# Fitting a minibinder to a bacterial DUF91 protein

The starting design is an 83-residue minibinder that lays its first and third helices against the target, a bacterial DUF91 domain-containing protein.

Target sequence: MFKLIYIDETGRDGVEYPTDIGYIDILAVDEEGNFVVFELKVSRGADRALGQILRYMGWVRKNIAKGRKVKGVIVAKNVDKRLEYAASMIPQVSLFEYKLDFKIKEVSLEE

Starting binder: NEKLEKLMLIIVIMLILIGAAMGIEVEFDVSDDMDKEKMIKIFEKKLDIVKKFVKSVKDKELKEEVKQNLKHVEEKLEKLKKQ

Predicted complex (target, then binder):
């Protein structure tokens, strides 16, 4: 499975992709053509990340996806148990924690 | 500096995604403070490695998509250098 940065019909990439409700940190497309929304939390705000990513996923579903699936990936420097539990209830959202050696590791109860 | 760290993380993720699309693992070993000057050098080195691997990609459609994504990585790297 692979994902590439979304490039829209005007040539704009999916980095800091503008919407009427803010900027999506990264918008990507997987090998099946489904959309993947990334929410990046580099310092604080990981506890708010779920609400933020769900709003962007909703926007992509309504305005871009045209019936294709929309997934979410939260990448955070620090993940607490509350975010982990909340995200586990939403199958379309995956949680990744990055560390000093900068290995990205999916954070989930099954995977 | 949160804006600077976010831009560097964006570049990291772009390179990891491009690598994964070609079947290679791109890893980053970064310092605690994500020093801008150190990170720029790391990004340039990883970018060179990814560009060399693109030459071995046989799927023409994938190769073209990866090349286009790499142009956008270069744009973000130039933005980072200006900050």
């Amino acid at each position: 499975m692979f994902k590439l940065i979304y490039i829209d019909e005007t040539g704009r990439d999916g980095v800091e992709y503008p919407t009427d409700i803010g900027y999506i940190d990264i918008l990507a497309v997987d090998e099946e053509g489904n959309f993947v929304v990334f929410e990046l939390k580099v310092s604080r705000g990981a506890d708010r990340a779920l609400g933020q990513i769900l709003r962007y996923m909703g926007w992509v579903r309504k305005n871009i996806a045209k019936g294709r699936k929309v997934k979410g990936v939260i990448v955070a420097k620090n993940v607490d148990k509350r975010l982990e539990y909340a995200a586990s209830m939403i199958p379309q959202v995956s949680l990744f924690e990055y560390k000093l050696d900068f290995k990205i590791k999916e954070v989930s109860l099954e995977e | 500096n949160e804006k600077l760290e976010k831009l560097m993380l964006i570049i990291v993720i772009m390179l990891i995604l491009i690598g994964a699309a070609m079947g290679i693992e791109v890893e980053f070993d970064v310092s605690d403070d994500m020093d801008k000057e150190k990170m720029i050098k790391i990004f340039e080195k990883k970018l060179d490695i990814v560009k060399k691997f693109v030459k071995s990609v046989k799927d023409k459609e994938l190769k073209e998509e990866v090349k286009q994504n790499l142009k956008h990585v270069e744009e973000k790297l130039e933005k980072l250098k200006k900050q």

In helix 1, the binder's Leu9, Ile10, Ile13 and Leu17 cover a hydrophobic strand surface that includes the target's Ile26, Phe38 and Leu40, while its Lys6 forms a salt bridge with target Asp25. Helix 3 runs along target Leu4, Ile5 and Ile7 and reaches the acidic loop residues Asp13 and Glu16. Binder Phe28 and Val30, in a loop, rest on target Phe102.

Nothing here was tested at the bench: all structures and binding effects are a model's predictions. Each trial places mutations in the incumbent, the best binder so far, and is judged against it.

## Trial 1: Ile10Val + Ile18Trp

What follows from shrinking one helix 1 residue and enlarging another?

Computed binding goes down sharply, and the model cannot place the binder reliably. Ile10 sat against target Val15 and Ile26, while Ile18 only grazed target Leu4. Valine may leave a gap, or tryptophan may not fit; the pair cannot tell us which.

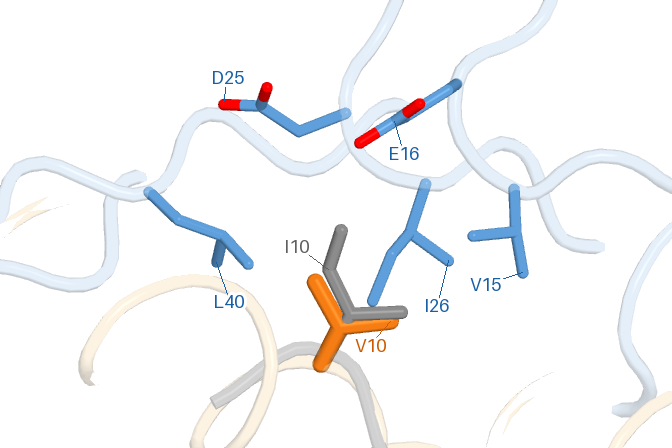
Ile10Val near target Val15, Ile26 and Leu40, with the old side chain gray, the new one orange and target residues blue. These views use one predicted model apiece and draw its polar contacts as dashes; the text goes by what most predictions agree on, which may be fewer bonds.

## Trial 2: Glu5Asp + Gln68Met

How does the binder fare with a shorter acid before helix 1 and methionine in helix 3?

The pair is computed to be favorable and joins the incumbent. Asp5 largely withdraws from target Val42, while Met68 keeps glutamine's contact with target Ile7, a nonpolar partner that plausibly suits it better. Binder Leu4 also settles on target Tyr98, and binder Lys6 gains a hydrogen bond to the backbone of target Leu40. Neither mutation can be credited alone.

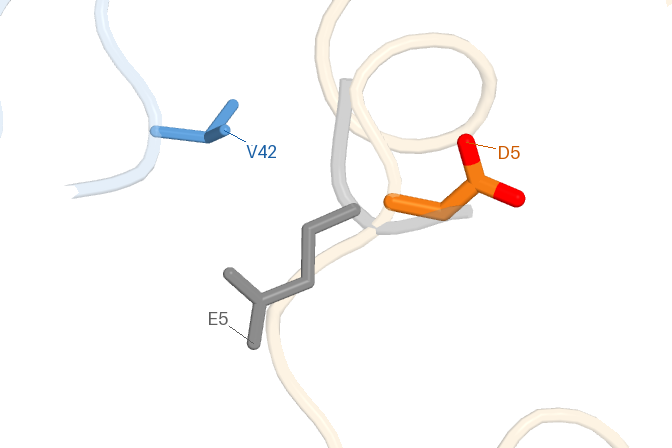
Glu5Asp beside target Val42.

## Trial 3: Lys76Val

What happens when this helix 3 lysine becomes valine?

Computed binding goes down steeply. Lys76 paired its charge with target Asp13 and leaned on target Val15. Valine loses the salt bridge and scarcely reaches Val15, suggesting that length and charge both help here.

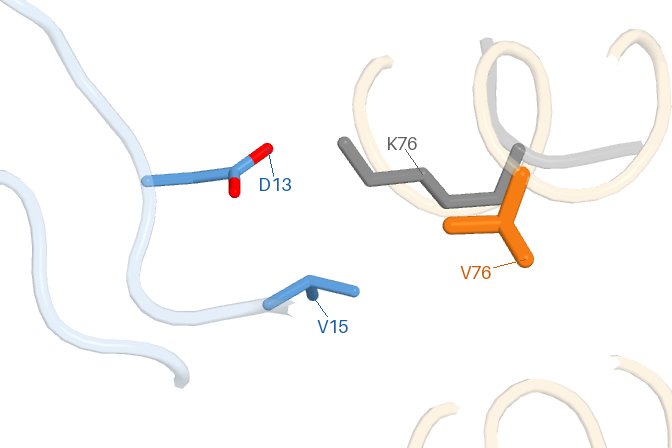
Lys76Val with target Asp13 and Val15.

## Trial 4: Glu75Arg

What does reversing the neighboring charge do?

The reversal is computed to be strongly unfavorable. Glu75 lay near the like charge of target Asp13, and arginine turns that repulsion into a salt bridge. However, binder Lys76 loses its own bridge to Asp13, so the two cations may be competing for one partner.

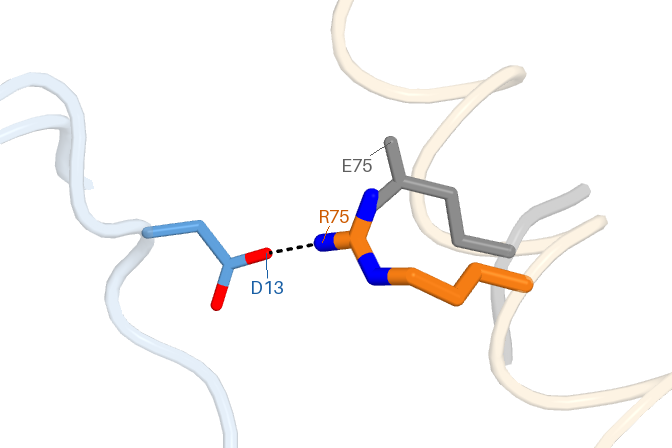
Glu75Arg beside target Asp13.

## Trial 5: Glu27Ala + Glu65Asp

What comes of trimming glutamates in the loop and helix 3?

Computed binding goes down. Ala27 gives up a faint contact with target Lys103, and Asp65 trades a light touch on target Leu4 for equally light ones on target Met1, Phe2 and Lys3. The cost may be indirect, since binder Leu4 leaves target Tyr98 and binder His72 leaves target Ile7.

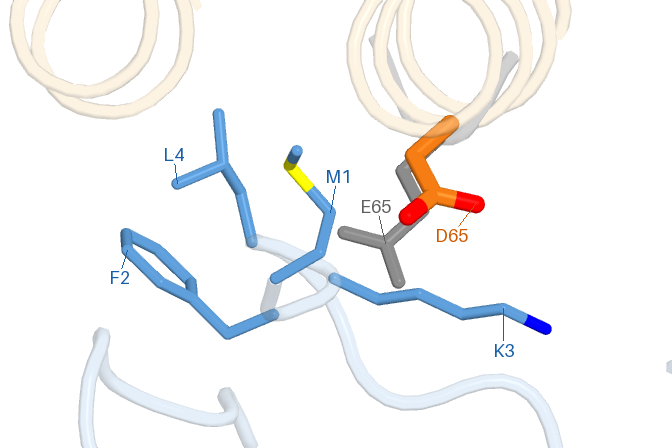
Glu65Asp near target Met1, Phe2, Lys3 and Leu4.

## Trial 6: Phe28His

How does histidine compare with phenylalanine in this loop?

It is computed to be very unfavorable. Phe28 rested on target Phe102, whereas histidine only brushes target Lys103 and Ile104. The smaller, more polar ring is probably a poorer partner for that hydrophobic spot.

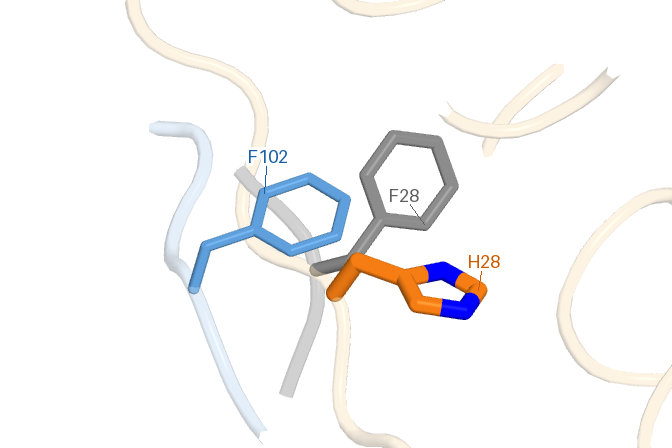
Phe28His shown with target Phe102.

## Trial 7: Phe28Tyr + Glu65Tyr

What if the loop and helix 3 each receive a tyrosine?

Computed binding goes down a long way. Tyr28 keeps little contact with target Phe102. Tyr65 covers target Leu4 and Ile7, but binder Asn69 comes off that leucine and binder Lys76 loses target Asp13. The new packing seems to come at the expense of existing contacts, though either tyrosine could be responsible.

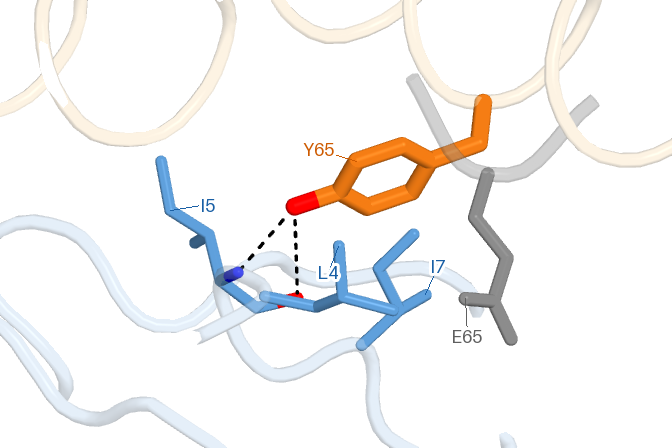
Glu65Tyr with target Leu4, Ile5 and Ile7.

## Trial 8: Leu9Trp + Phe28Asn

What is the effect of a large ring in helix 1 and a small amide in the loop?

The combination is computed to be highly unfavorable, leaving no dependable bound structure. Leu9 was nestled against target Leu40 and Tyr98, where tryptophan may be too bulky. Asparagine also removes the ring that met target Phe102, so there are two plausible causes.

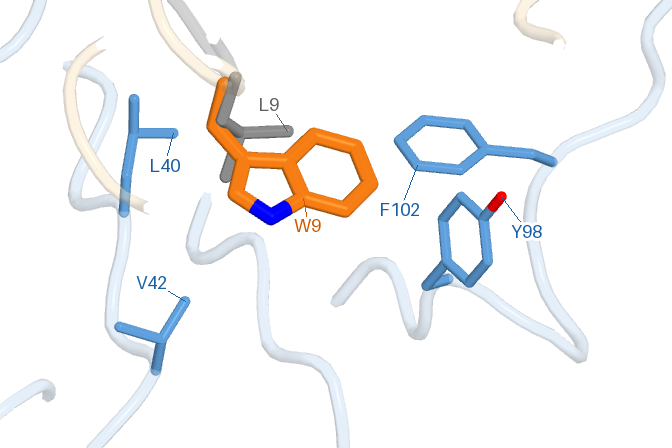
Leu9Trp near target Leu40, Val42, Tyr98 and Phe102.

## Trial 9: Lys76Glu

How does an acid fare at position 76?

Computed binding goes down heavily. Glutamate still lies against target Val15, but it forfeits the bridge to target Asp13 and brings a negative charge close to target Glu16. Together with the valine result, this suggests that packing alone cannot replace lysine beside this acidic loop.

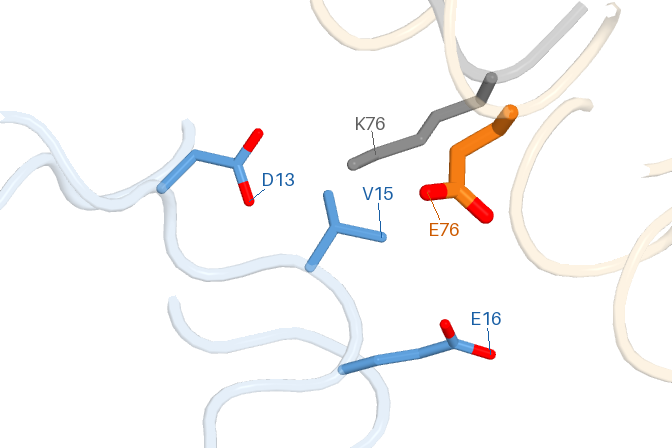
Lys76Glu with target Asp13, Val15 and Glu16.

## Trial 10: Phe28Ile + Glu65Tyr

What results when Tyr65 is paired with isoleucine in the loop?

This pairing is computed to be markedly unfavorable. Ile28 hardly meets target Phe102, so hydrophobicity alone does not preserve that contact. Tyr65 sits on target Leu4 and hydrogen-bonds to the backbone of target Ile5, while binder Ala21 and Asn69 lose their hold on that leucine. Tyr65 never appears without a change at 28, so its own effect remains unknown.

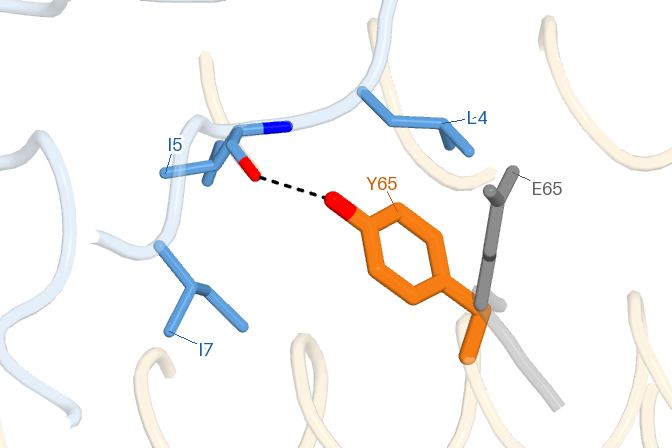
Glu65Tyr beside target Leu4, Ile5 and Ile7.

## Trial 11: Lys6Val

What does valine do near the start of helix 1?

Computed binding goes down drastically, and the binder's placement becomes uncertain. Lys6 lay along target Asp25, formed a salt bridge with it and hydrogen-bonded to the backbone of target Leu40. Valine's short, nonpolar side chain can make neither bond, which suggests that lysine anchors this end of the helix.

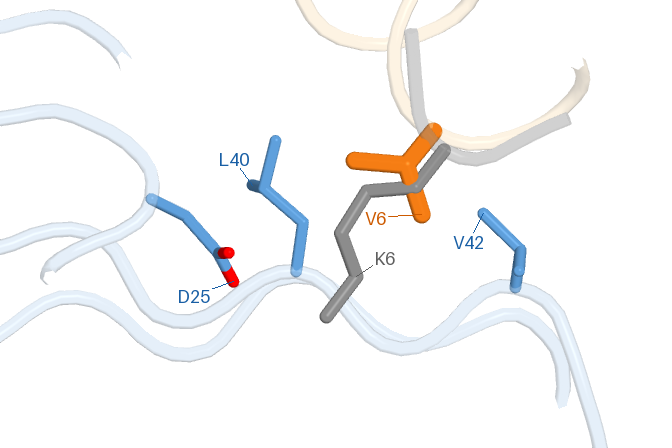
Lys6Val near target Asp25, Leu40 and Val42.

## Trial 12: Leu4Val

What difference does one carbon make just before helix 1?

The mutation is computed to be unfavorable. Binder Leu4 reached target Tyr98, while valine makes no lasting contact, presumably because it is too short. Binder Glu2 and Asp5 move onto target Val42 without making up the loss.

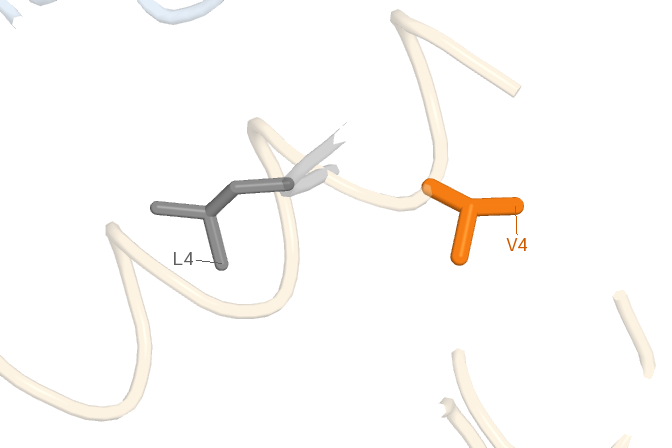
Leu4Val, with the old binder laid onto the new pose and no target residue close enough to draw.

## Trial 13: Val30Ile + Glu75Lys

How do a larger loop residue and a helix 3 lysine behave together?

Computed binding goes down substantially. Val30 only skimmed target Leu100, Asp101 and Phe102, and Ile30 gains a backbone-to-backbone hydrogen bond with Asp101. Lys75 finds no steady partner, while binder Lys76 loses target Asp13. That echoes Glu75Arg, although the isoleucine may contribute too.

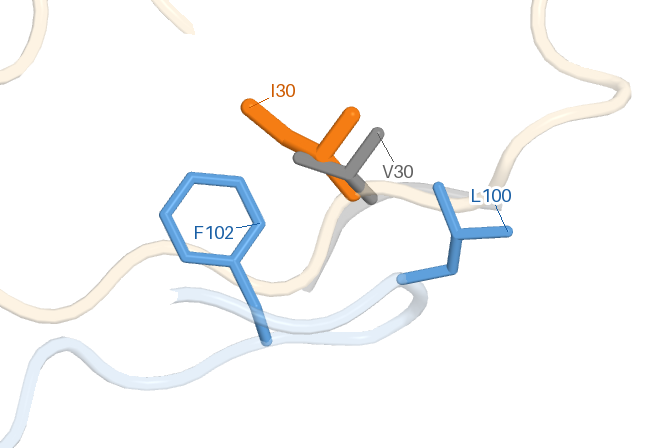
Val30Ile with target Leu100 and Phe102.

## Trial 14: His72Ile

What happens when this helix 3 histidine becomes isoleucine?

Computed binding goes up, and Ile72 is carried forward. Histidine contacted target Ile7 and hydrogen-bonded to target Asp13. Isoleucine stays against Asp13 without that bond and packs against target Ile5, while binder Ile13 gains target Val75. Better hydrophobic fit apparently outweighs the polar losses. These include binder Lys76's bridge to Asp13, so that bridge is not indispensable.

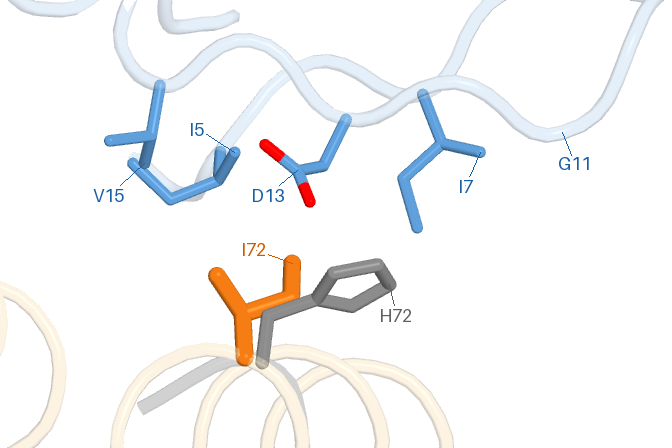
His72Ile among target Ile5, Ile7, Asp13 and Val15.

## Trial 15: Leu4Ala + Lys6Met

What follows from alanine and methionine around the start of helix 1?

The pair is computed to be deeply unfavorable. Ala4 loses the leucine's contacts, which now include target Leu100 as well as Tyr98. Met6 lies against target Asp25 and Leu40 but lacks lysine's salt bridge and hydrogen bond. Given the earlier valine results at each position, both losses probably matter.

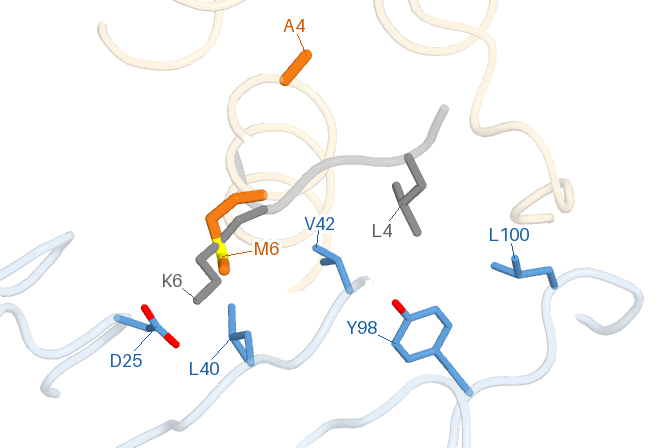
Leu4Ala + Lys6Met near target Asp25, Leu40, Tyr98 and Leu100.

## Trial 16: Glu75Lys

What does Lys75 do alone, with Ile72 now in place?

Computed binding is essentially unchanged, and the incumbent keeps Glu75. Lysine replaces the repulsion from target Asp13 with a salt bridge. This time binder Lys76 has no bridge to lose, which may explain why a cation is tolerated. An exposed salt bridge often adds little, because water already satisfies both charges.

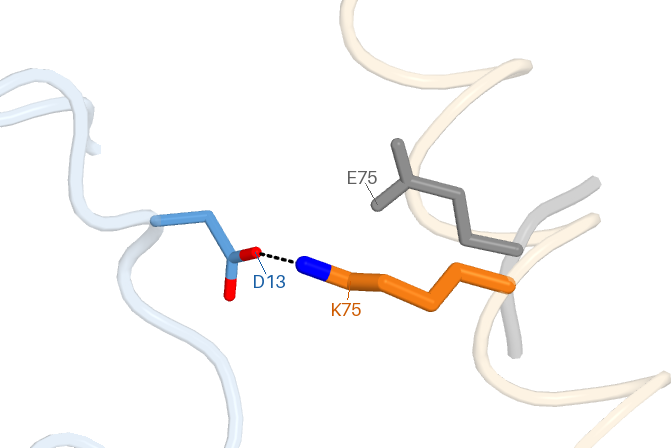
Glu75Lys beside target Asp13.

## Trial 17: Ile10Leu + Leu17His

How does helix 1 respond to an isomer swap and a polar ring?

Computed binding goes down sharply. Leu10 retains target Val15 and Ile26 and exchanges target Glu16 for Leu40. His17 abandons the leucine's packing against target Lys3 and Phe38, merely grazing target Leu4. Uncovering that patch looks the likelier cause, but neither mutation is tested alone.

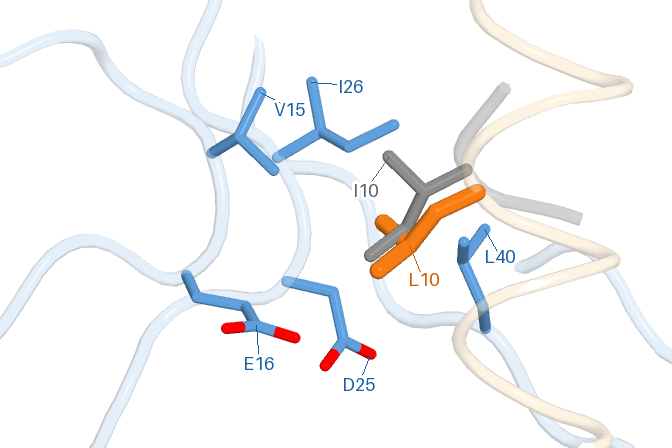
Ile10Leu near target Val15, Glu16, Ile26 and Leu40.

## Trial 18: Asp5Glu + Glu75Pro

What if position 5 returns to glutamate while helix 3 takes a proline?

Together they are computed to be unfavorable. Glu5 rests on target Val42, forms a salt bridge with target Lys77 and hydrogen-bonds to target Tyr98. Pro75 makes no steady contact, and binder Lys79 loses its bridge to target Glu16. Proline disrupts helical hydrogen bonding and could be masking a benefit from Glu5.

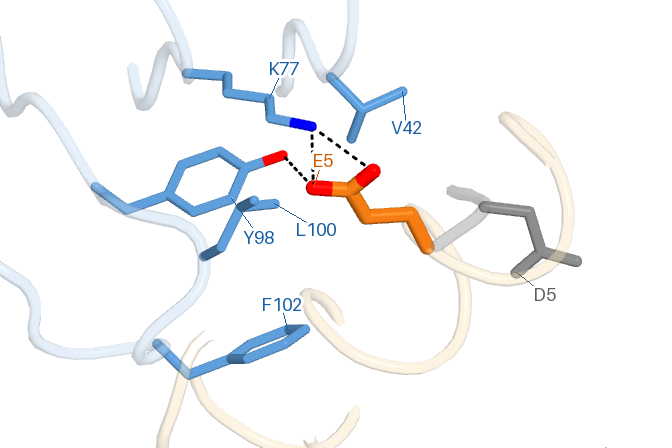
Asp5Glu with target Val42, Lys77 and Tyr98.

## Trial 19: Leu62Val + Ile72Met

What comes of exchanging two hydrophobic residues in helix 3?

Computed binding goes down by a wide margin. Val62 still meets target Phe2, Met72 adds target Ile7 to isoleucine's contacts with target Ile5 and Asp13, and binder Lys76 gains a bridge to target Glu16. These contacts do not explain the drop.

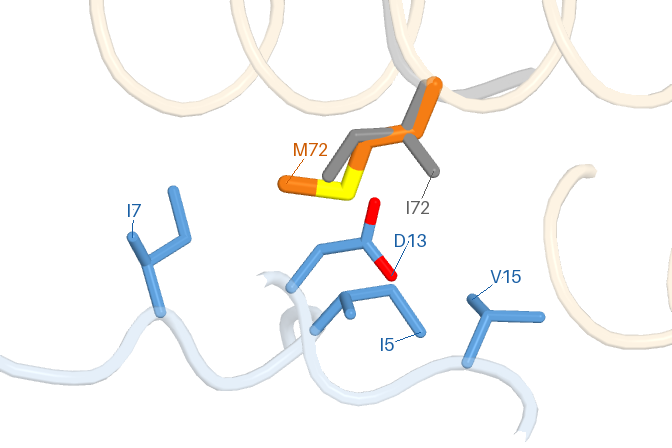
Ile72Met among target Ile5, Ile7, Asp13 and Val15.

## The best design

The best design carries Glu5Asp + Gln68Met + His72Ile. Its computed binding is far above that of the start, and the model is confident in its interface.

Final binder: NEKLDKLMLIIVIMLILIGAAMGIEVEFDVSDDMDKEKMIKIFEKKLDIVKKFVKSVKDKELKEEVKMNLKIVEEKLEKLKKQ

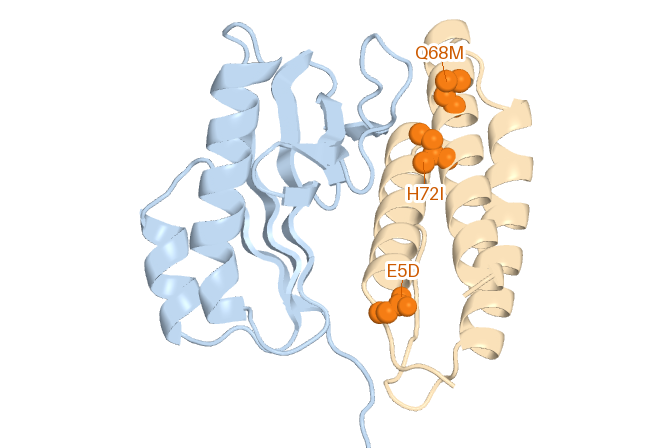
The final complex, with the target pale blue, the binder pale orange and side chains that differ from the start as orange spheres.

## What this target wants

The predictions favor a hydrophobic helix 1 face. Binder Leu9, Ile10, Ile13, Met14 and Leu17 cover target Ile5, Val15, Ile26, Phe38, Leu40 and Tyr98, and the mutation pairs that disturbed this face fared badly. At its end, they favor lysine at binder position 6, bonded to target Asp25 and the Leu40 backbone, and leucine at 4, long enough to reach target Tyr98 and Leu100.

On helix 3, they favor isoleucine at 72 against target Ile5 and, with less certainty because it arrived with Asp5, methionine at 68 against target Ile7. Binder Asn69 hydrogen-bonds to the backbone of target Ile5, and lysines at 76 and 79 sit by the target's acidic loop. Binder Phe28 outperformed every variant that replaced it, although in the final model it is binder Asp32 that lies against target Phe102.

The predictions argue against shortening position 4, removing the positive charge at 6 or 76, and risking proline within helix 3. They also caution against adding salt bridges for their own sake: a cation at 75 is at best neutral, while the clearest single gain comes from trading a polar side chain for hydrophobic packing.